# Side-chain preferences of a nanobody against an antiporter regulatory subunit

An isoleucine on a β-strand of the target, a cation:proton antiporter regulatory subunit from Bacillaceae, met a valine, a tryptophan and a phenylalanine of the starting nanobody. All structures and effects on binding were computationally predicted, not measured.

Target sequence: MAFSDLIIEGCKVEKGAKSIGRTLGELAVRQNYDVTVIAIIKHNQDKLLNPGADALIEENDTLVLSGERNHLKKLSHQFL

Starting nanobody: EVQLVESGGGLVQAGGSLRLSCAASGSISDILLMGWYRQAPGKQRVVVASILSNGKTRYSNSVKGRFTISRDNAKNTVYLQMNSLKPEDTAVYYCWLIDDDVKFYWGQGTQVTVSS

The predicted pose of the binder on its target:
């Protein structure tokens, strides 16, 4: 019987990432990947704690993500 | 430099309670998130609970309703109240924190053993 591997990672939004200019709601991160965005550390160091669907993703933001390891890998590959 | 020291682990019978504490010391700047991992023998570490600097908490489904995380920001200390313990909760419990630069720190762990 396998246990769920719930981990937390910080992922930087690099130049050219497909997520730039989109909101969390437009990406539907929870719905499509079963990943939770715990916080966004903005490029200017402001923190968005427990952000909502209208939070904007910008270049050099860091997304603090929680989820299963495989789901995080898939999200990072496709959008970051 | 940040150091994390866990305490409160031990041996307890199933159905019992334990309270873990973790104090962060050193050159601590703003802390984004604090929490607990656990690792059973031969298993990967999994998040048990976390608490954001604004007090928002999250729990794994396996502990929801039984465990409570809290923090004392003045003391840079996080607590895990563990109630209704089960043998499957047996693991080494690690305190961890993430600062505003998303740098991780974790302690040496404290053993929790739940006997049936």
């Amino acid at each position: 019987m396998a246990f769920s591997d719930l981990i937390i990672e910080g992922c930087k939004v690099e130049k050219g990432a497909k997520s730039i200019g989109r909101t969390l709601g437009e990406l539907a991160v929870r719905q499509n990947y079963d990943v939770t965005v715990i916080a966004i550390i903005k490029h200017n160091q402001d923190k968005l704690l427990n952000p909502g669907a209208d939070a904007l993703i910008e270049e050099n933001d860091t997304l603090v993500l929680s989820g299963e390891r495989n789901h995080l890998k898939k999200l990072s590959h496709q959008f970051l | 430099e940040v150091q994390l020291v866990e305490s409160g682990g031990g041996l307890v019978q199933a159905g019992g309670s334990l309270r873990l504490s973790c104090a962060a010391s050193g050159s601590i700047s703003d802390i984004l998130l604090m929490g607990w991992y656990r690792q059973a023998p031969g298993k990967q570490r999994v998040v048990v609970a976390s608490i954001l600097s604004n007090g928002k908490t999250r729990y794994s489904n396996s502990v929801k309703g039984r465990f409570t995380i809290s923090r004392d920001n003045a003391k840079n200390t996080v607590y895990l109240q563990m109630n209704s313990l089960k043998p499957e909760d047996t693991a080494v419990y690690y305190c961890w924190l993430i600062d505003d630069d998303v740098k991780f720190y974790w302690g040496q762990g404290t053993q929790v053993t739940v006997s049936s």

Numbering is sequential along each chain rather than by an antibody scheme, and residues belong to the binder unless marked as the target's. The isoleucine was target I8, and its partners were V47, W96 and F104. CDR1 lay against target I38, A39 and I41, CDR2 against target T36, I38, L49 and N50, and CDR3 reached target K47. Each design was compared with the baseline, the best design so far, and its edits were carried forward only where stated.

## The CDR loops along the target strands

Design 1 made L52I in CDR2, where leucine rested on target I38 and L49. As a result, predicted affinity decreased. The binder could not be placed reliably, so no new contacts could be assigned. Branching closer to the backbone may have fitted this hydrophobic patch less well.

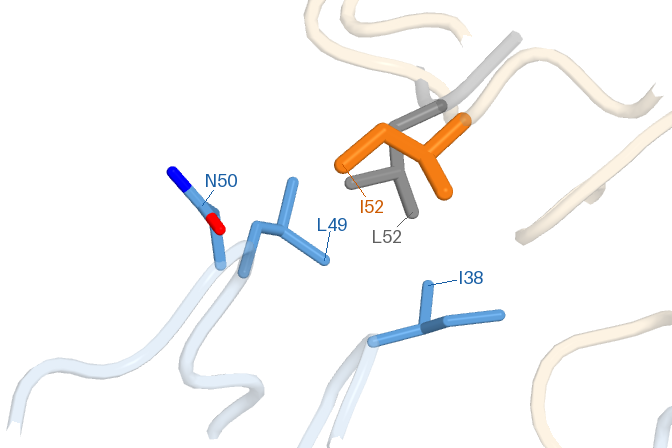
L52I is shown near target I38, L49 and N50, with the old side chain gray, the new one orange and target residues blue. These views use one predicted model apiece and draw its polar contacts as dashes; some don't hold up in repeat predictions, and the text doesn't count them.

Design 2, L32F+I98T, changed a CDR1 leucine lying on target A39 and I41 and a CDR3 isoleucine grazing target I8. The pair appeared to hurt modelled binding, and no dependable pose emerged. Either the ring's bulk or threonine's polarity could have disturbed these aliphatic contacts.

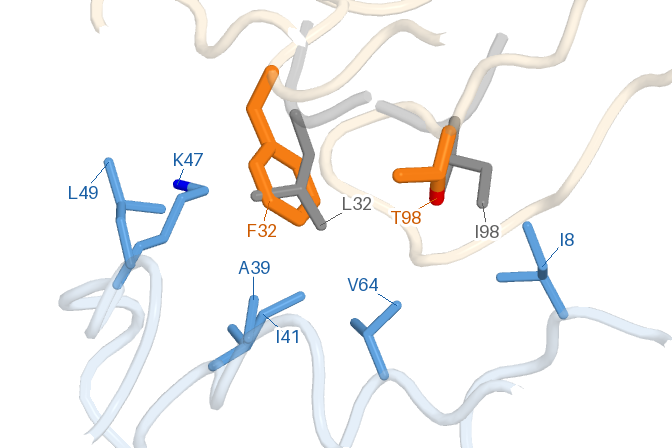
L32F+I98T is shown with target I8, A39 and I41.

Design 3 was S53V+V102F+F104V. S53 skimmed target L49, V102 lightly touched target G10, I41, T62 and V64, and F104 covered target I8. For predicted binding, the combination was harmful. The complex was poorly defined, although crowding at position 102 was one possible cause.

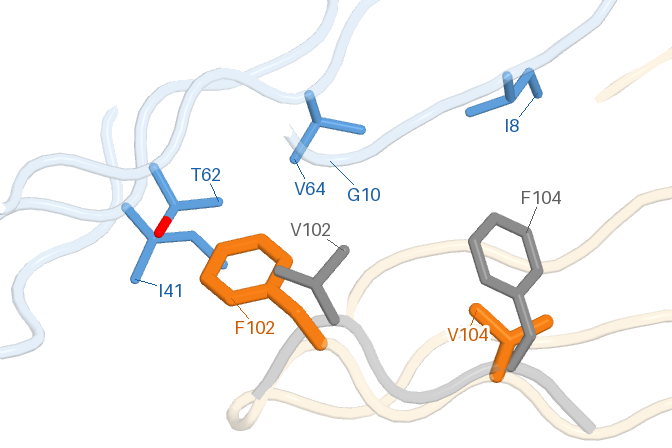
V102F+F104V is overlaid on the earlier pose near target I8, G10 and V64.

Design 4, S53H+D101S+V102I, altered the same light contacts at 53 and 102, plus an aspartate just reaching target Q45. It weakened computed binding. With placement uncertain, the contacts offered no explanation.

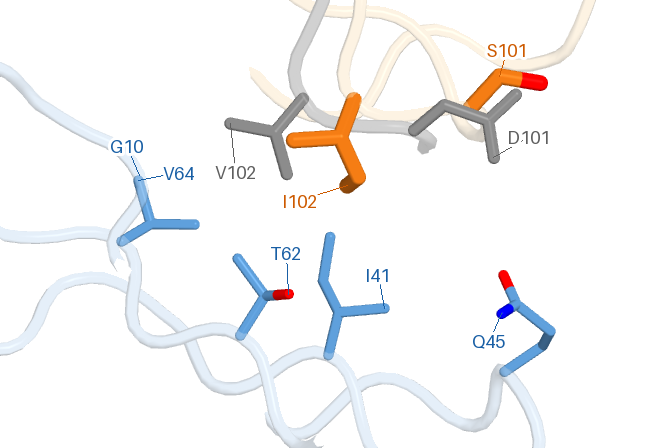
D101S+V102I is overlaid on the earlier pose near target Q45, T62 and V64.

## CDR2 and the polar rim

Design 5, L52G+N54H+R58V, replaced the leucine on target I38 and L49, an asparagine on target L49, and an arginine lying on target T36 near target R30. Following these edits, the modelled complex showed impaired binding and no settled geometry. Losing the leucine side chain may have outweighed any relief of repulsion between the arginines.

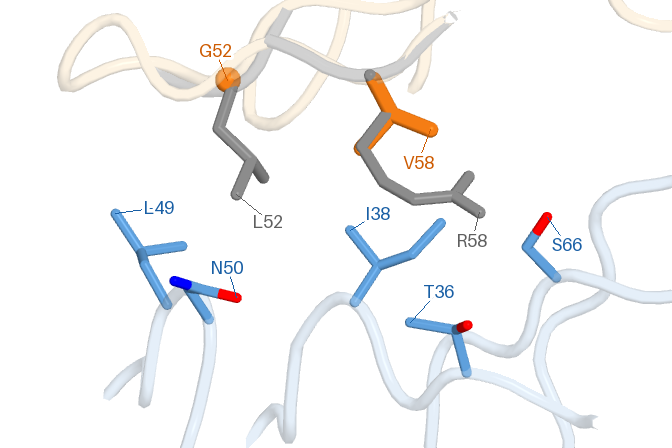
L52G+R58V is overlaid on the earlier pose near target T36, I38 and L49.

Design 6, R58K+D100S, changed that same binder arginine and the CDR3 aspartate salt-bridged to target K47. Expected affinity fell as a result, and the pose was unresolved. Lysine presumably kept a positive charge near target R30, while serine could not form the salt bridge.

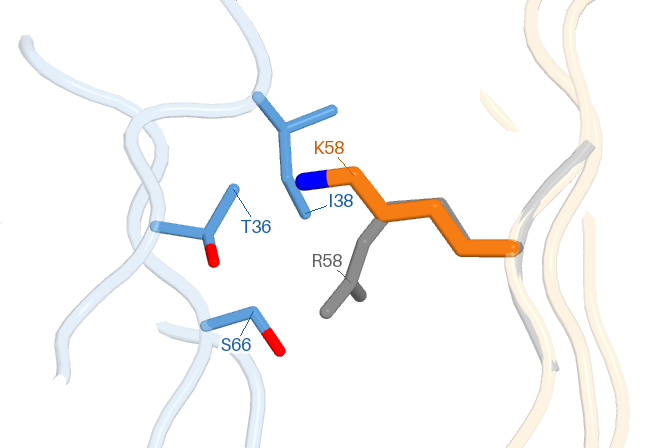
R58K is overlaid on the earlier pose near target T36, I38 and S66.

Design 7 applied N54E alone to the asparagine against target L49. This seemed to hurt predicted binding. No trustworthy contacts were obtained, but a carboxylate would plausibly be costly to desolvate beside a leucine.

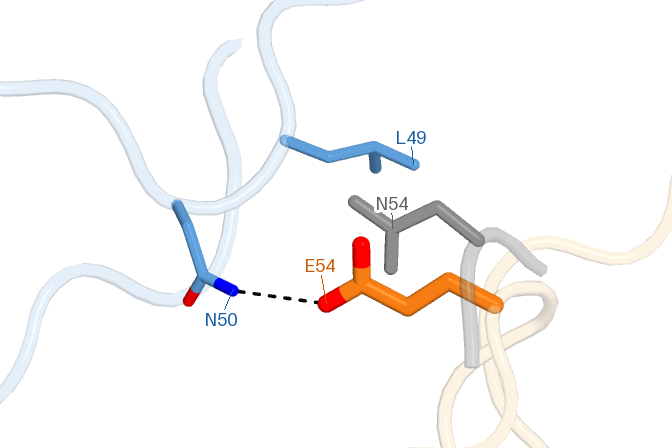
N54E is shown with target L49 and N50.

Design 8, R58F+D101Y, replaced the arginine on target T36 and the aspartate grazing target Q45. For computed binding, the pair was beneficial, and it entered the baseline. F58 lay against target T36 and I38, Y101 settled on target Q45, and L52 gained contact with target N50. The rings probably buried more surface, and the like-charge pairing with target R30 was gone, but neither edit was tested alone.

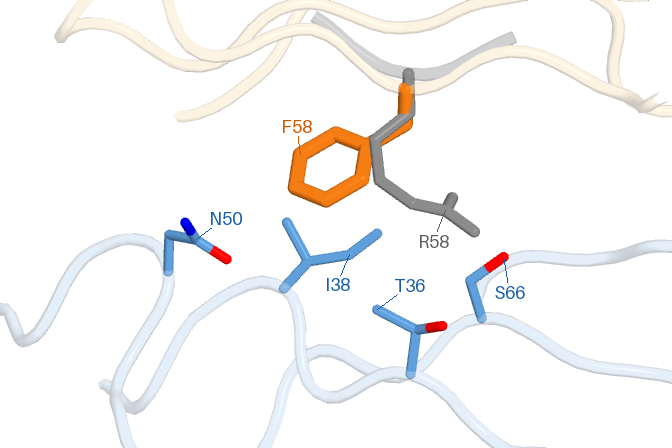
R58F is shown with target T36, I38 and N50.

## CDR1 and the hydrophobic centre

Design 9 was L33F+W96D+Y101H. L33 contacted target I8 and I38, W96 target I8, and Y101 target Q45. The edits greatly weakened predicted binding and left no reliable pose. Exchanging an indole for a charge beside target I8 was a plausible cause, though not an isolated one.

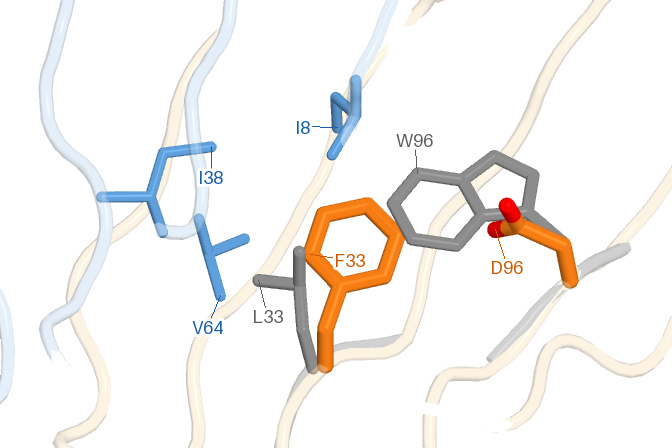
L33F+W96D is overlaid on the earlier pose near target I8 and I38.

Design 10 made L52W at the leucine now spanning target I38, L49 and N50. Following this edit, the modelled complex showed severely impaired binding, and its arrangement was uncertain. Together with L52I, this suggested that the patch required a particular shape as well as hydrophobicity.

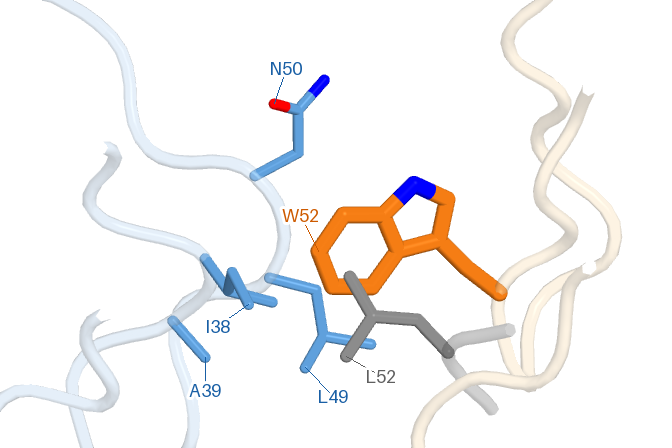
L52W is shown with target I38, L49 and N50.

Design 11 introduced L33H at the leucine bridging target I8 and I38. As a result, predicted affinity dropped sharply. The new contacts could not be determined, but a polar imidazole was probably a poor partner for two isoleucines.

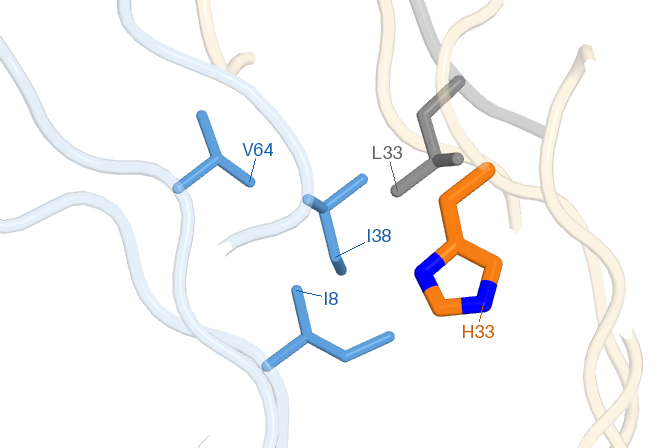
L33H is shown with target I8, I38 and V64.

Design 12, D100N+F104M, altered the salt bridge to target K47 and the ring on target I8. It appeared to reduce computed binding. N100 still lay against target K47 and hydrogen-bonded to it, whereas M104 found no consistent partner. The loss could have reflected the missing charge pair, the missing ring contact or both.

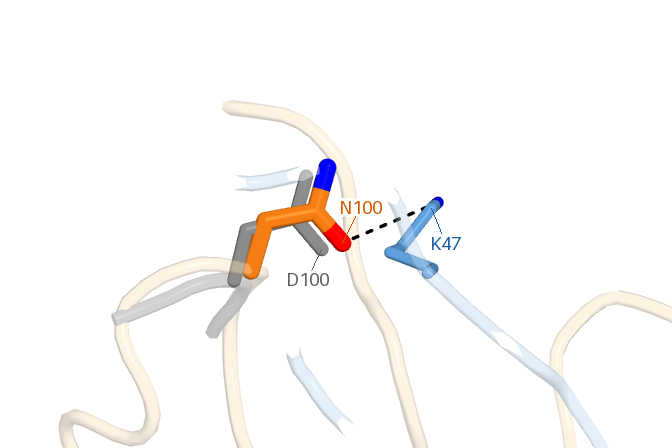
D100N is shown with target K47.

Design 13 made L32W, where leucine met target A39 and I41. For predicted binding, this was very harmful, and the binder had no well-defined position. Like the design containing L32F, it pointed to limited room for an aromatic ring.

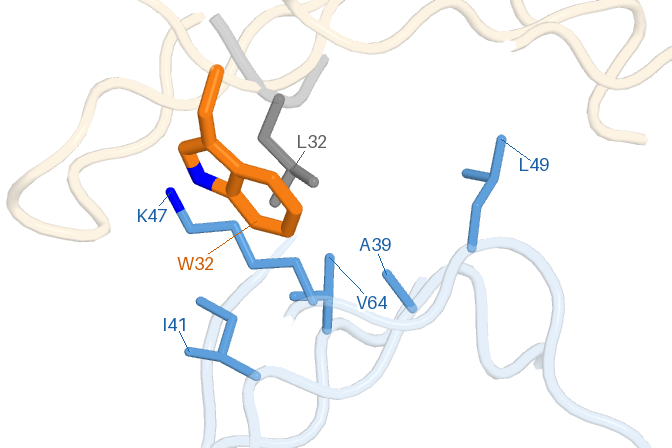
L32W is shown with target A39, I41 and K47.

## CDR3 and the flanking contacts

Design 14 made I98M at a CDR3 isoleucine that only brushed target I8 and V64. The edit improved modelled binding and joined the baseline. M98 packed against target V64, and framework Y37 gained a hydrogen bond to the backbone of target I8, although L32 lost its packing with target A39 and V102 with target V64. The longer, unbranched side chain likely reached the hydrophobic surface more easily.

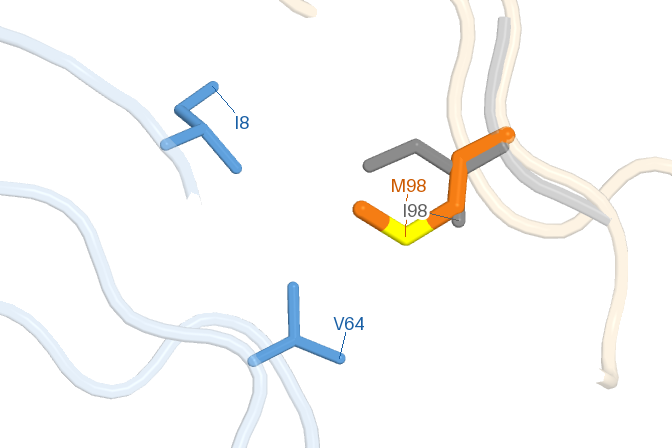
I98M is shown with target I8 and V64.

Design 15, L52Q+N54P, changed two residues resting on target L49, the leucine also touching target I38 and N50. Following these edits, the complex showed much poorer predicted binding, with no dependable pose. Glutamine may have compromised nonpolar packing, and proline may have distorted CDR2.

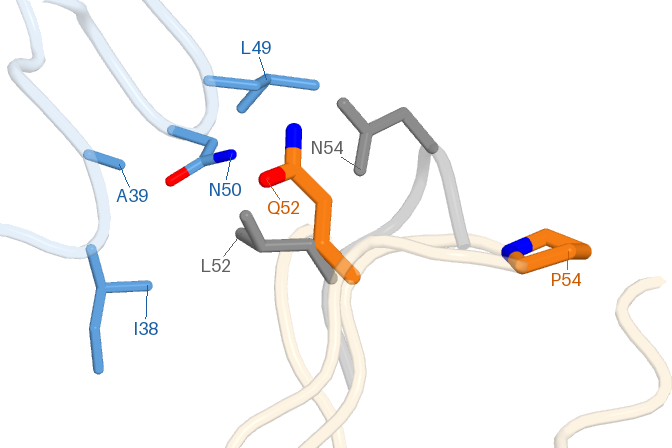
L52Q+N54P is overlaid on the earlier pose near target I38, L49 and N50.

Design 16, S53I+N54I+V102R, replaced two polar residues beside target L49 and the valine skimming target G10, I41, T62 and V64. Computed affinity fell steeply as a result. Placement was unreliable, but a long, charged arginine was conceivably ill suited to that largely nonpolar patch.

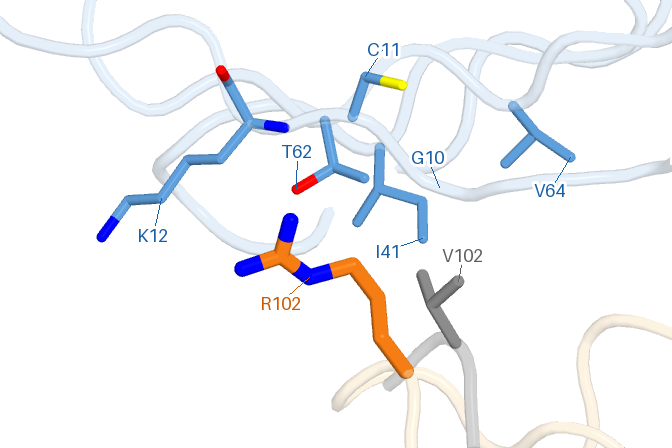
V102R is shown with target G10, K12, I41, T62 and V64.

Design 17, L52M+V102P+F104L, changed the leucine on target I38, L49 and N50, the same valine, and the ring on target I8. It seemed to hurt predicted binding badly, and the contacts were indeterminate. Because all three replacements were nonpolar, altered shape or loop conformation was the likelier cause.

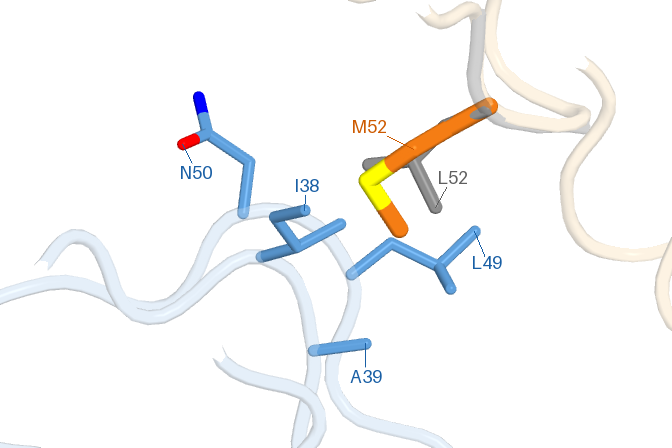
L52M is overlaid on the earlier pose near target I38, L49 and N50.

Design 18 was L32I+K56V+F104Q, at residues contacting target I41, N50 and I8, respectively. For modelled binding, the set was beneficial and was carried forward. I32 retained target I41 and added target K47, V56 stayed on target N50, and Q104 only grazed target I8. V102 also closed onto target G10 and T62. These gains may have offset the lost ring contact, but no single edit could be credited.

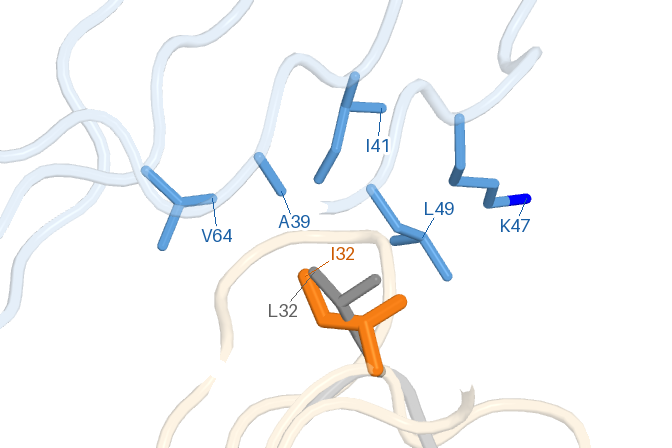
L32I is shown with target I41 and K47.

Design 19, M98E+Y101D, replaced the methionine on target V64 and the tyrosine on target Q45. It strongly weakened predicted binding, and no credible pose remained. A carboxylate facing valine and the removal of aromatic packing could each have contributed.

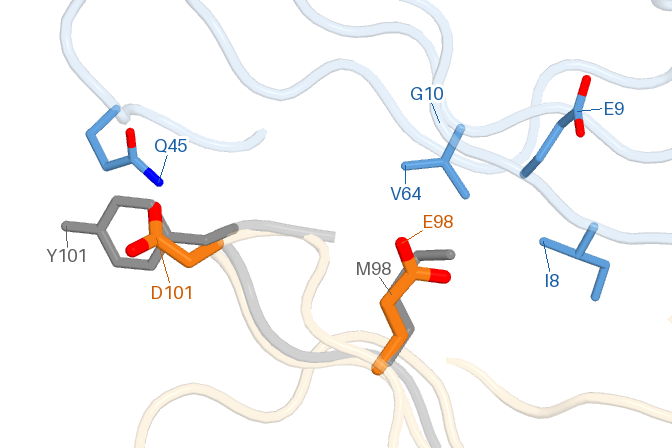
M98E+Y101D is overlaid on the earlier pose near target E9, Q45 and V64.

## The whole interface

The best design overall was design 18, carrying L32I+K56V+R58F+I98M+D101Y+F104Q. It was predicted to bind far better than the starting nanobody, and its interface was modelled with confidence.

Final sequence: EVQLVESGGGLVQAGGSLRLSCAASGSISDIILMGWYRQAPGKQRVVVASILSNGVTFYSNSVKGRFTISRDNAKNTVYLQMNSLKPEDTAVYYCWLMDDYVKQYWGQGTQVTVSS

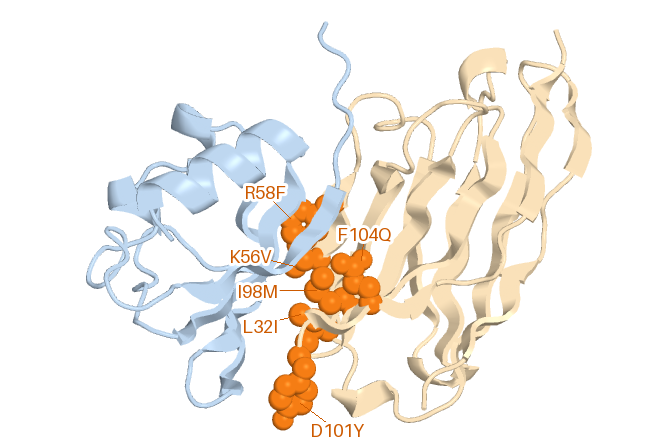
The final complex is shown with the target pale blue, the binder pale orange and side chains differing from the start as orange spheres.

The predictions favored closely fitted hydrophobic cover for the target's strands: L33 and W96 on target I8, and L52 on target I38 and L49. The unedited framework added hydrogen bonds from V47 and Y37 to the backbones of target L6 and I8, and from Q44 and R45 to target R69.

Around this core, they favored a flexible nonpolar methionine at 98 against target V64. Combined edits also supported an aliphatic residue at 32, aromatic rings at 58 and 101, an aspartate at 100 paired with target K47, and a compact valine at 102. Valine at 56 and glutamine at 104 were at least tolerated together with I32.

The predictions disfavored aromatic bulk at 32, histidine at 33, glutamate at 54 and every tested replacement of L52. New charges at 96, 98 and 102 also accompanied large predicted losses, although each was examined only alongside other edits.